The target is a bacterial DUF1653 domain-containing protein.

Target sequence (residues named without a prefix): MSMKTGLYRHYKGKDYFVFQIAHHSETHEPLVVYRCLYGDYSWWVRPMDMFTESVELAGESIARFRFVRELDEQEIRQYAAPAVGDGALE

Starting antibody Fv (heavy chain H: and light chain L:, each numbered sequentially): VH: EVQLVQSGAEVKKPGASVKVSCKASGYTFTSSAMHWVRQAPGQGLEWIGGINAYFRKIFYRRKFQGRVTMTADTSTSTVYMELSSLRSEDTAVYYCARNKHGHNFIAYWGQGTLVTVSS VL: DVQVTQSPSSLSASVGDRVTITCRSSESVDPNDHINILSWYLHKPGKAPQLLIYEISNRASGVPDRFSGSGSGTDFTLTISSLQPEDFATYYCQQTDGDDSTFGQGTKVEIK

The two are predicted to dock like this:
Amino acid sequence: MSMKTGLYRHYKGKDYFVFQIAHHSETHEPLVVYRCLYGDYSWWVRPMDMFTESVELAGESIARFRFVRELDEQEIRQYAAPAVGDGALE
Amino acid sequence: EVQLVQSGAEVKKPGASVKVSCKASGYTFTSSAMHWVRQAPGQGLEWIGGINAYFRKIFYRRKFQGRVTMTADTSTSTVYMELSSLRSEDTAVYYCARNKHGHNFIAYWGQGTLVTVSS
Amino acid sequence: DVQVTQSPSSLSASVGDRVTITCRSSESVDPNDHINILSWYLHKPGKAPQLLIYEISNRASGVPDRFSGSGSGTDFTLTISSLQPEDFATYYCQQTDGDDSTFGQGTKVEIK
């Protein structure tokens, strides 16, 4: 039960940074921790089975999120950097 | 409280350029996008483009590509929009607008800047 | 470019009426991703636009519960359950993919 961390591409063309696999504290379900590399670069959590699922498009089954490549250390430091704001996280 | 304060009204002739500023206060951010949206008299809201100053990402609506330039000065929390080759149909109120931090929806709007293009 | 079409362009209504405004987008919203986001704004002359509904159905802070949003796929609805005097304004839906954004053409709600 593992996934590569790094750069993923959604079938609609947007890129994401998969940072880590976490586990739900009560159910122990594996959760993908990832960041949008577009818009406001928001952070998200998604069950691993939903992250790795396929979608049907024009009669083909394709990955919702396709692994593209691993990131180097500098890229990871850049994309894993904490948000800076008004001091309140939501 | 987040505030977006825009530069004052401008009157321009066709063919000129205008540069509107938008200064954010009450909030310091590095990853929130700033948008520019306009409304011409009797018309609806029209998105022009947006800039993420921290990641240095800029997006323009295709209609404005080649005429609009967006820049940011992070040291003063100010973004700028410059629109060139002005025409009378560019007469509008220009708004800067900012996403809610960590989200992709606009939550805060500037007061608007009237730009009038007339001969 | 994403196309966003509102219906109707304008309507006349009385205080207390139920008002429904629709919005259709050329790009679908999949609840299992967050790429396409749909929001609703209120705009009165001389004022900046105001967020009403974000992410299809969530009311922004301070927005009365007579406002509700719904929809899926490409079709979305803003409903005002009982129109009040302060609700006469122009309403816009907006779709964004996080980088690019499109407003509908607006729906003007006028007093009958």
């Amino acid at each position: 039960m593992s996934m590569k961390t790094g750069l993923y591409r959604h079938y609609k063309g947007k890129d994401y940074f998969v940072f880590q696999i976490a586990h739900h504290s009560e159910t122990h379900e594996p959760l993908v921790v990832y960041r949008c590399l577009y818009g406001d670069y928001s952070w998200w959590v998604r069950p691993m089975d939903m992250f790795t699922e396929s979608v049907e498009l024009a009669g083909e089954s394709i990955a919702r999120f396709r692994f593209v490549r691993e990131l180097d250390e500098q890229e990871i430091r850049q994309y894993a950097a904490p948000a800076v704001g008004d001091g309140a996280l939501e | 409280e987040v505030q977006l304060v825009q530069s004052g009204a401008e009157v321009k002739k066709p063919g000129a350029s205008v540069k509107v500023s938008c200064k954010a206060s009450g909030y310091t951010f590095t990853s929130s996008a700033m948008h520019w949206v306009r409304q011409a008299p009797g018309q609806g809201l029209e998105w022009i483009g947006g800039i993420n100053a921290y990641f240095r990402k800029i997006f323009y609506r295709r209609k404005f590509q080649g005429r609009v330039t967006m820049t940011a000065d992070t040291s003063t929390s100010t973004v700028y929009m410059e629109l060139s080759s002005l025409r009378s149909e560019d007469t509008a109120v220009y708004y800067c607008a900012r996403n809610k931090h960590g989200h992709n929806f606009i939550a805060y709007w500037g007061q608007g800047t009237l730009v009038t293009v007339s001969s | 470019d994403v196309q966003v079409t509102q219906s109707p362009s304008s309507l006349s209504a009385s205080v207390g009426d139920r008002v429904t405004i629709t919005c259709r987008s050329s790009e679908s919203v999949d609840p299992n991703d967050h790429i396409n986001i749909l929001s609703w704004y209120l705009h009165k002359p001389g004022k900046a636009p105001q967020l009403l509904i974000y992410e299809i159905s969530n009311r922004a802070s301070g927005v009365p519960d007579r406002f509700s949003g719904s929809g899926s796929g490409t079709d979305f609805t803003l409903t005002i359950s009982s129109l009040q005097p302060e609700d006469f304004a122009t309403y816009y839906c907006q779709q964004t993919d996080g980088d690019d954004s499109t407003f509908g053409q607006g729906t003007k709600v006028e007093i009958k």

All structures and outcomes here are computed predictions that have not been checked by measurement.

Q: Does the substitution L:H34Y impair binding of the starting design?

A: No; predicted binding is left intact. In CDR-L1, L:His34 nestles among the target's Tyr16, Tyr34, Cys36 and Trp44. Tyrosine keeps only the Trp44 contact, so the wider packing seems dispensable. The starting design remains the template, the best design so far, on which the next step builds.

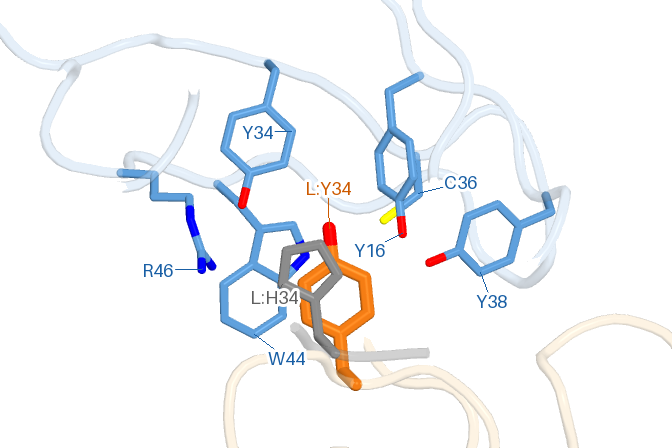
L:H34Y, old side chain gray and new orange, with target residues including Tyr16 and Trp44 in blue. Only one of the repeated predictions is pictured each time, with dashes for its possible hydrogen bonds; only those that persist from model to model count as bonds in the text.

Q: Is binding increased, decreased or unchanged by H:Y27Q, L:H34A and L:D99N?

A: Decreased, in the prediction. L:Ala34 reaches only Trp44, and H:Gln27 in CDR-H1 gives up a marginal contact with Asp86. In CDR-L3, neutral L:Asn99 still hydrogen-bonds to the Gly39 backbone but loses aspartate's salt bridge to Lys14, one plausible cost. The template stays.

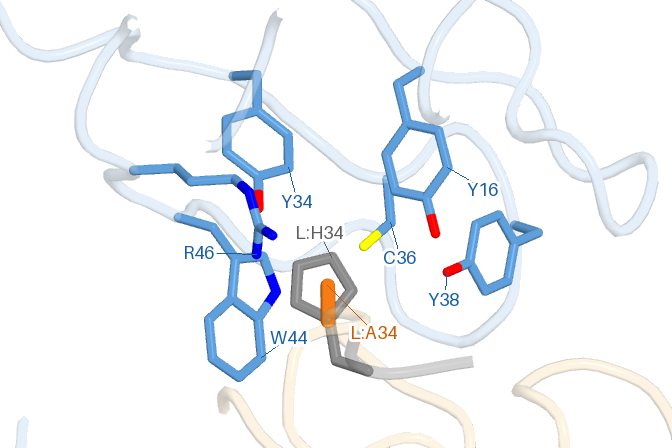
L:H34A with target Tyr16, Cys36 and Trp44.

Q: What's the binding outcome of H:Y54M, H:N104S and L:D33N?

A: A predicted reduction, so none is kept. L:Asp33 in CDR-L1 hydrogen-bonds to His10 and pairs with Arg64, while asparagine only brushes the surface. In CDR-H3, the shorter H:Ser104 loses a hydrogen bond to the Asp40 backbone. Either loss may outweigh the new contact between H:Met54 and Val84.

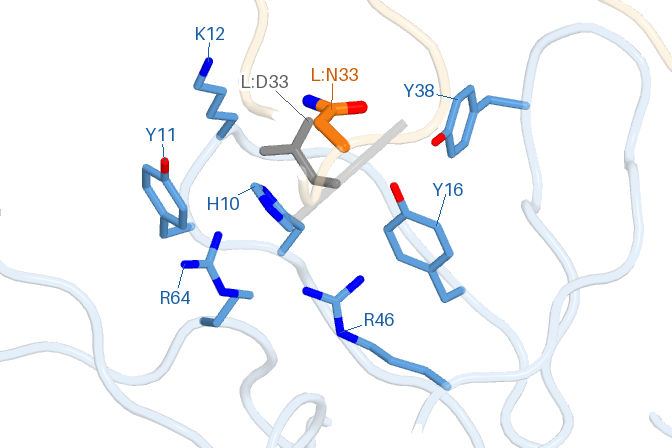
L:D33N with target His10 and Arg64.

Q: Do H:A53P and L:N32D impair binding?

A: No; modelled binding holds, and the template stays. H:Pro53 in CDR-H2, like the alanine before it, has no lasting target contact. Position L:32 in CDR-L1 bonds to Arg46 through its backbone, which aspartate can do too.

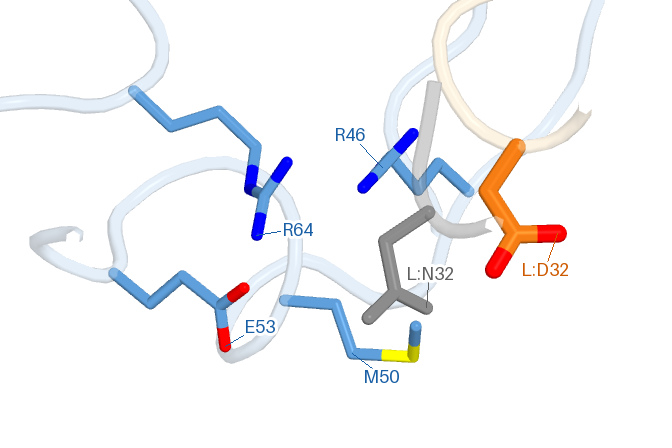
L:N32D with target Arg46 and Arg64.

Q: Do H:K57H and L:H34Y leave binding increased, decreased or unchanged?

A: Increased, by prediction, and both enter the template. In CDR-H2, H:Lys57 only grazes Tyr41, whereas the histidine ring packs against it. L:Tyr34 again rests on Trp44. Since L:H34Y alone is neutral, the gain probably depends on H:His57.

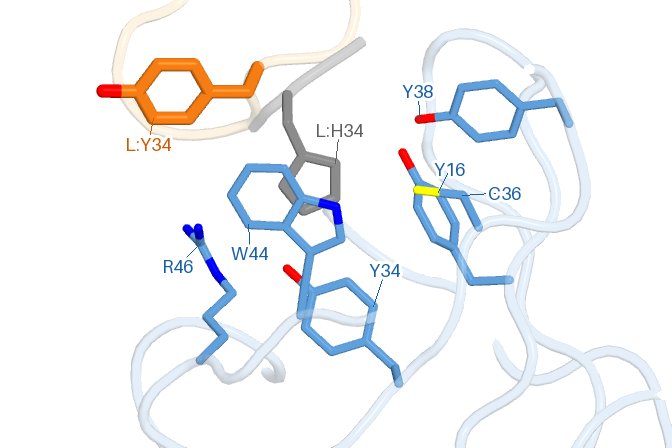
L:H34Y with target Tyr16, Cys36 and Trp44.

Q: What's the binding outcome of L:D97E?

A: No meaningful shift is predicted. L:Asp97 in CDR-L3 holds Lys14 through a salt bridge and a backbone hydrogen bond; the longer glutamate lies against Lys12 instead. New packing elsewhere, including H:His57 against Tyr38, may compensate. The template keeps aspartate.

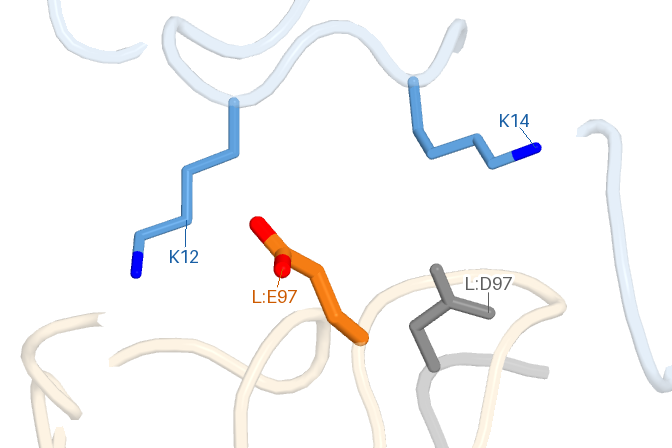
L:D97E with target Lys12 and Lys14.

Q: Do L:Y34H and L:D99N impair binding?

A: Yes, predicted binding is severely impaired, and both are dropped. The restored L:His34 regains packing and hydrogen-bonds to Trp44, but L:Asn99 loses aspartate's grip on Tyr38 and Gly39. Because histidine and tyrosine perform alike in the first step, L:D99N is the likelier cause.

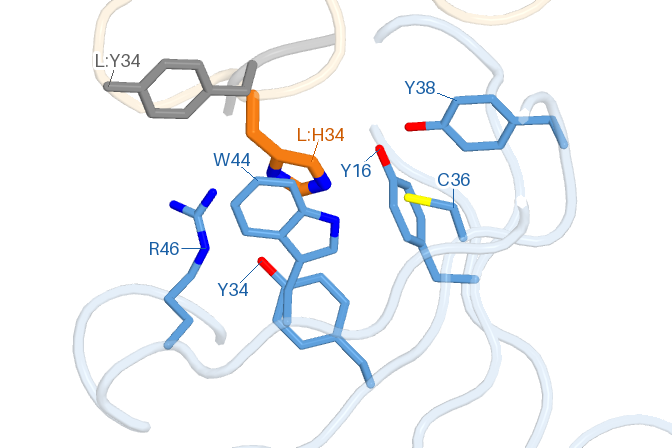
L:Y34H with target Tyr16, Tyr34 and Trp44.

Q: Is binding increased, decreased or unchanged by H:I58T and H:K100L?

A: Decreased, as modelled. H:Lys100 in CDR-H3 forms a salt bridge with Glu90 that uncharged leucine cannot replace. Position H:58 in CDR-H2 makes no stable contact either way, so the lost charge pair is the more apparent explanation. The template stands.

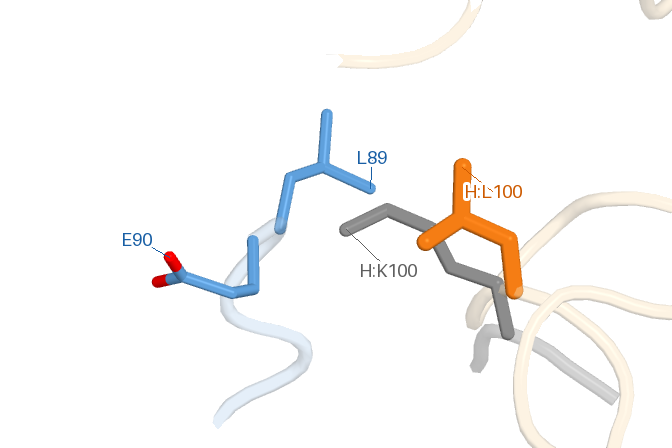
H:K100L with target Leu89 and Glu90.

Q: What's the binding outcome of L:N32D with L:D99N?

A: A large predicted reduction, and neither is kept. L:Asp32 loses the backbone bond to Arg46, while L:Asn99 holds Gly39 but leaves Tyr38. Heavy-chain hydrogen bonds to Asp40 also disappear. L:N32D is tolerated in an earlier step, so suspicion again falls on L:D99N.

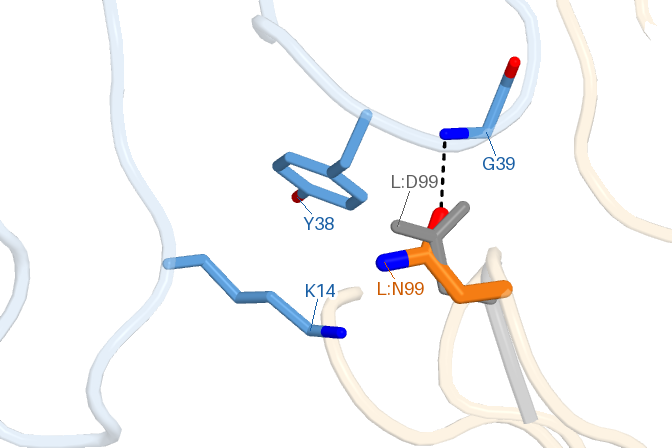
L:D99N with target Lys14, Tyr38 and Gly39.

Q: Do H:N52D and H:H57M impair binding?

A: Yes, computed binding falls sharply, and the template stays. In CDR-H2, H:Asn52 hydrogen-bonds to the Gly39 backbone and joins H:His57 against Tyr41. Aspartate might be repelled by nearby Asp40, and methionine lacks a ring, but the variant cannot be placed reliably, so no contacts support either idea.

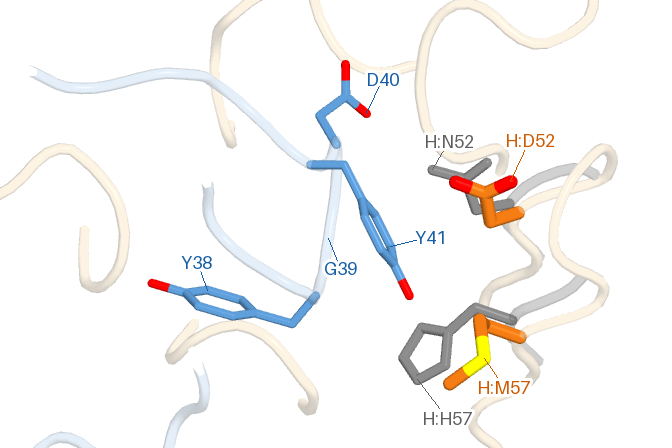
H:N52D and H:H57M overlaid on the template's pose, with target Gly39, Asp40 and Tyr41.

Q: Do H:F55L and L:N36H leave binding increased, decreased or unchanged?

A: Decreased, in the model, so neither carries forward. H:Phe55 in CDR-H2 lies against Arg35 and Tyr41; the smaller leucine meets Asp40 and Tyr41. L:His36 in CDR-L1 turns a faint Lys12 contact into packing. The binder shifts, and H:Asn52 releases Gly39 while H:His57 leaves Tyr41, which may explain the decline.

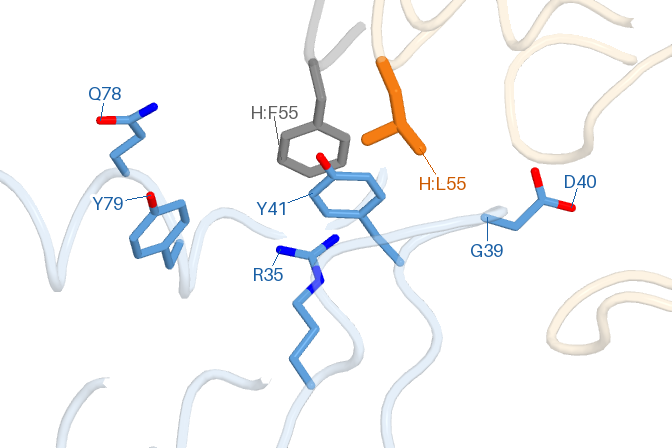
H:F55L with target Arg35, Asp40 and Tyr41.

Q: What's the binding outcome of H:S32N, H:A33D and L:I35R?

A: A large computed reduction. Both CDR-H1 positions lose their hydrogen bonds to Asp40, with H:Asp33 bonding to Tyr41 instead. L:Ile35 in CDR-L1 fits against His10, Lys12 and Lys14, whereas arginine reaches Trp44 and pairs with Asp40 in a shifted pose. The added charges may favor a poorer arrangement, and the template is retained.

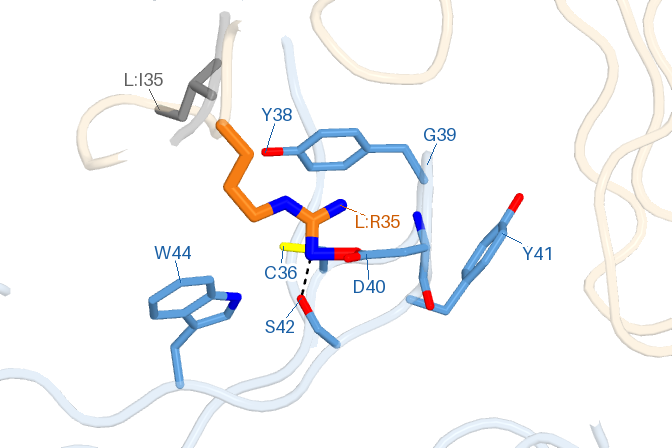
L:I35R with target Asp40 and Trp44, the old binder overlaid on the new pose.

Q: Does H:S32H impair binding?

A: No, it improves predicted binding and joins the template. Serine's hydrogen bond to Asp40 gives way to packing by the larger histidine. Elsewhere, H:His57 gains Tyr38 and L:Asp99 regains its Lys14 salt bridge. Together these apparently outweigh the contacts lost between H:Asn99 and Asp40 and between H:Lys100 and Glu90.

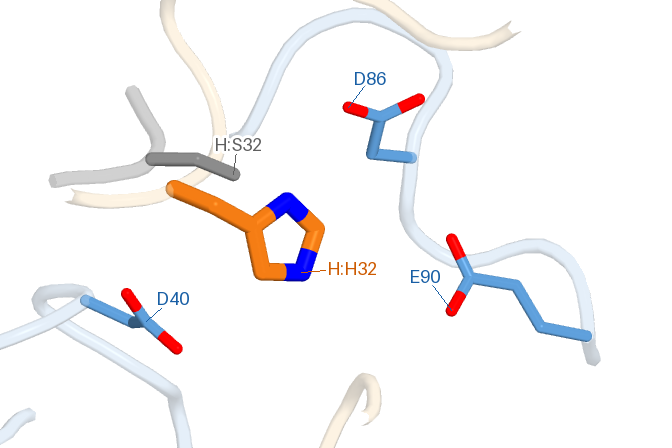
H:S32H with target Asp40, Asp86 and Glu90.

Q: Is binding increased, decreased or unchanged by L:N32D, L:D33E and L:D100Y?

A: Decreased, by prediction, so all are discarded. L:Glu33 keeps aspartate's charge yet loses His10 and Arg64, suggesting that length matters here too. L:Asp32 also loses the backbone bond to Arg46. Position L:100 in CDR-L3 has no steady partner on the target before or after.

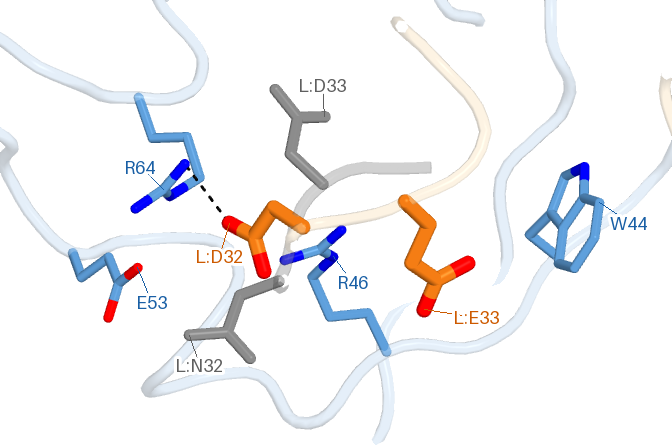
L:D33E and L:N32D with target Arg46 and Arg64, the old binder overlaid on the new pose.

Q: What's the binding outcome of H:I58T, H:H101N and L:D97L?

A: A predicted improvement, and all three enter the template. L:Leu97 trades the Lys14 salt bridge for packing against Lys12, whose long hydrocarbon stem can suit leucine. Lys12 also pairs with L:Glu27. H:Thr58 stays out of contact, though neighboring H:Phe59 now meets Gly39, and H:Asn101 in CDR-H3 loses a backbone bond to Glu90. No single substitution can be given the credit.

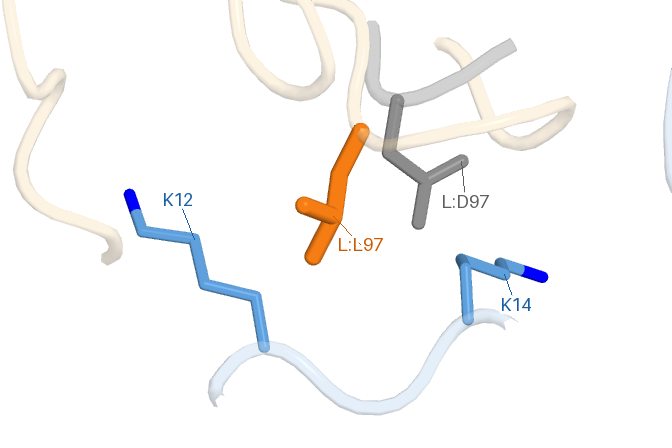
L:D97L with target Lys12 and Lys14.

Q: Does L:D99W impair binding?

A: Yes, predicted binding is greatly impaired, and aspartate stays. Tryptophan covers Tyr38 and Gly39 but cannot form the Lys14 salt bridge, which passes to L:Asp100. CDR-L1 also loses contacts with Tyr11 and Lys12, suggesting that the bulky ring unsettles the neighboring loop.

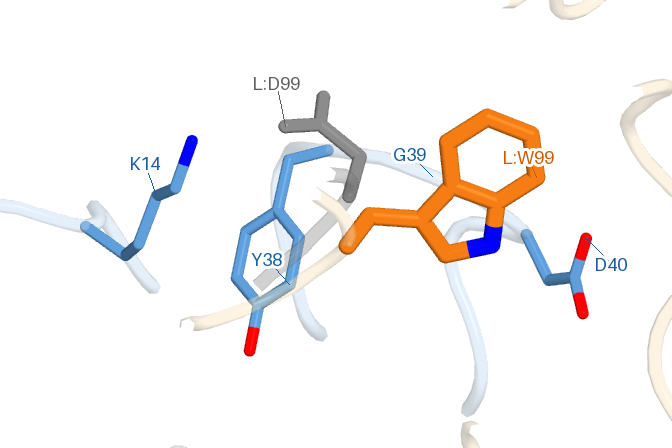
L:D99W with target Lys14, Tyr38 and Gly39.

The best design overall carries H:S32H, H:K57H, H:I58T, H:H101N, L:H34Y and L:D97L, and is predicted to bind far better than the start.

Its sequence: VH: EVQLVQSGAEVKKPGASVKVSCKASGYTFTSHAMHWVRQAPGQGLEWIGGINAYFRHTFYRRKFQGRVTMTADTSTSTVYMELSSLRSEDTAVYYCARNKNGHNFIAYWGQGTLVTVSS VL: DVQVTQSPSSLSASVGDRVTITCRSSESVDPNDYINILSWYLHKPGKAPQLLIYEISNRASGVPDRFSGSGSGTDFTLTISSLQPEDFATYYCQQTLGDDSTFGQGTKVEIK

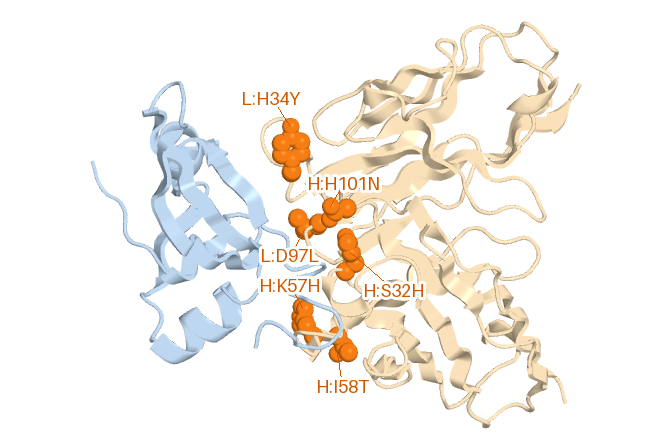
The final complex, with the target pale blue, the binder pale orange and side chains that differ from the start as orange spheres.

The predictions favor a binder that holds two patches on this target. Around the loop from Tyr38 to Tyr41, they favor rings: H:His32 against Asp40, H:Phe55 against Arg35 and Tyr41, and H:His57 against Tyr38 and Tyr41. Small H:Ala33 and neutral H:Asn52 supply hydrogen bonds to the same loop.

At the basic patch, they favor short acidic side chains, with L:Asp30 and L:Asp33 facing Arg64 and L:Asp99 facing Lys14, alongside aliphatic packing on Lys12 from L:Ile35 and L:Leu97. Not every salt bridge is needed, since L:97 does well without one, and L:34 accepts either histidine or tyrosine.

The clearest change to avoid is replacing L:Asp99, as every variant that does so is predicted to bind worse. With less certainty, because these substitutions come in groups, the predictions also disfavor altering L:Asp33, placing acids at H:33 or H:52 near Asp40, putting arginine at L:35, and removing the rings at H:55 or H:57.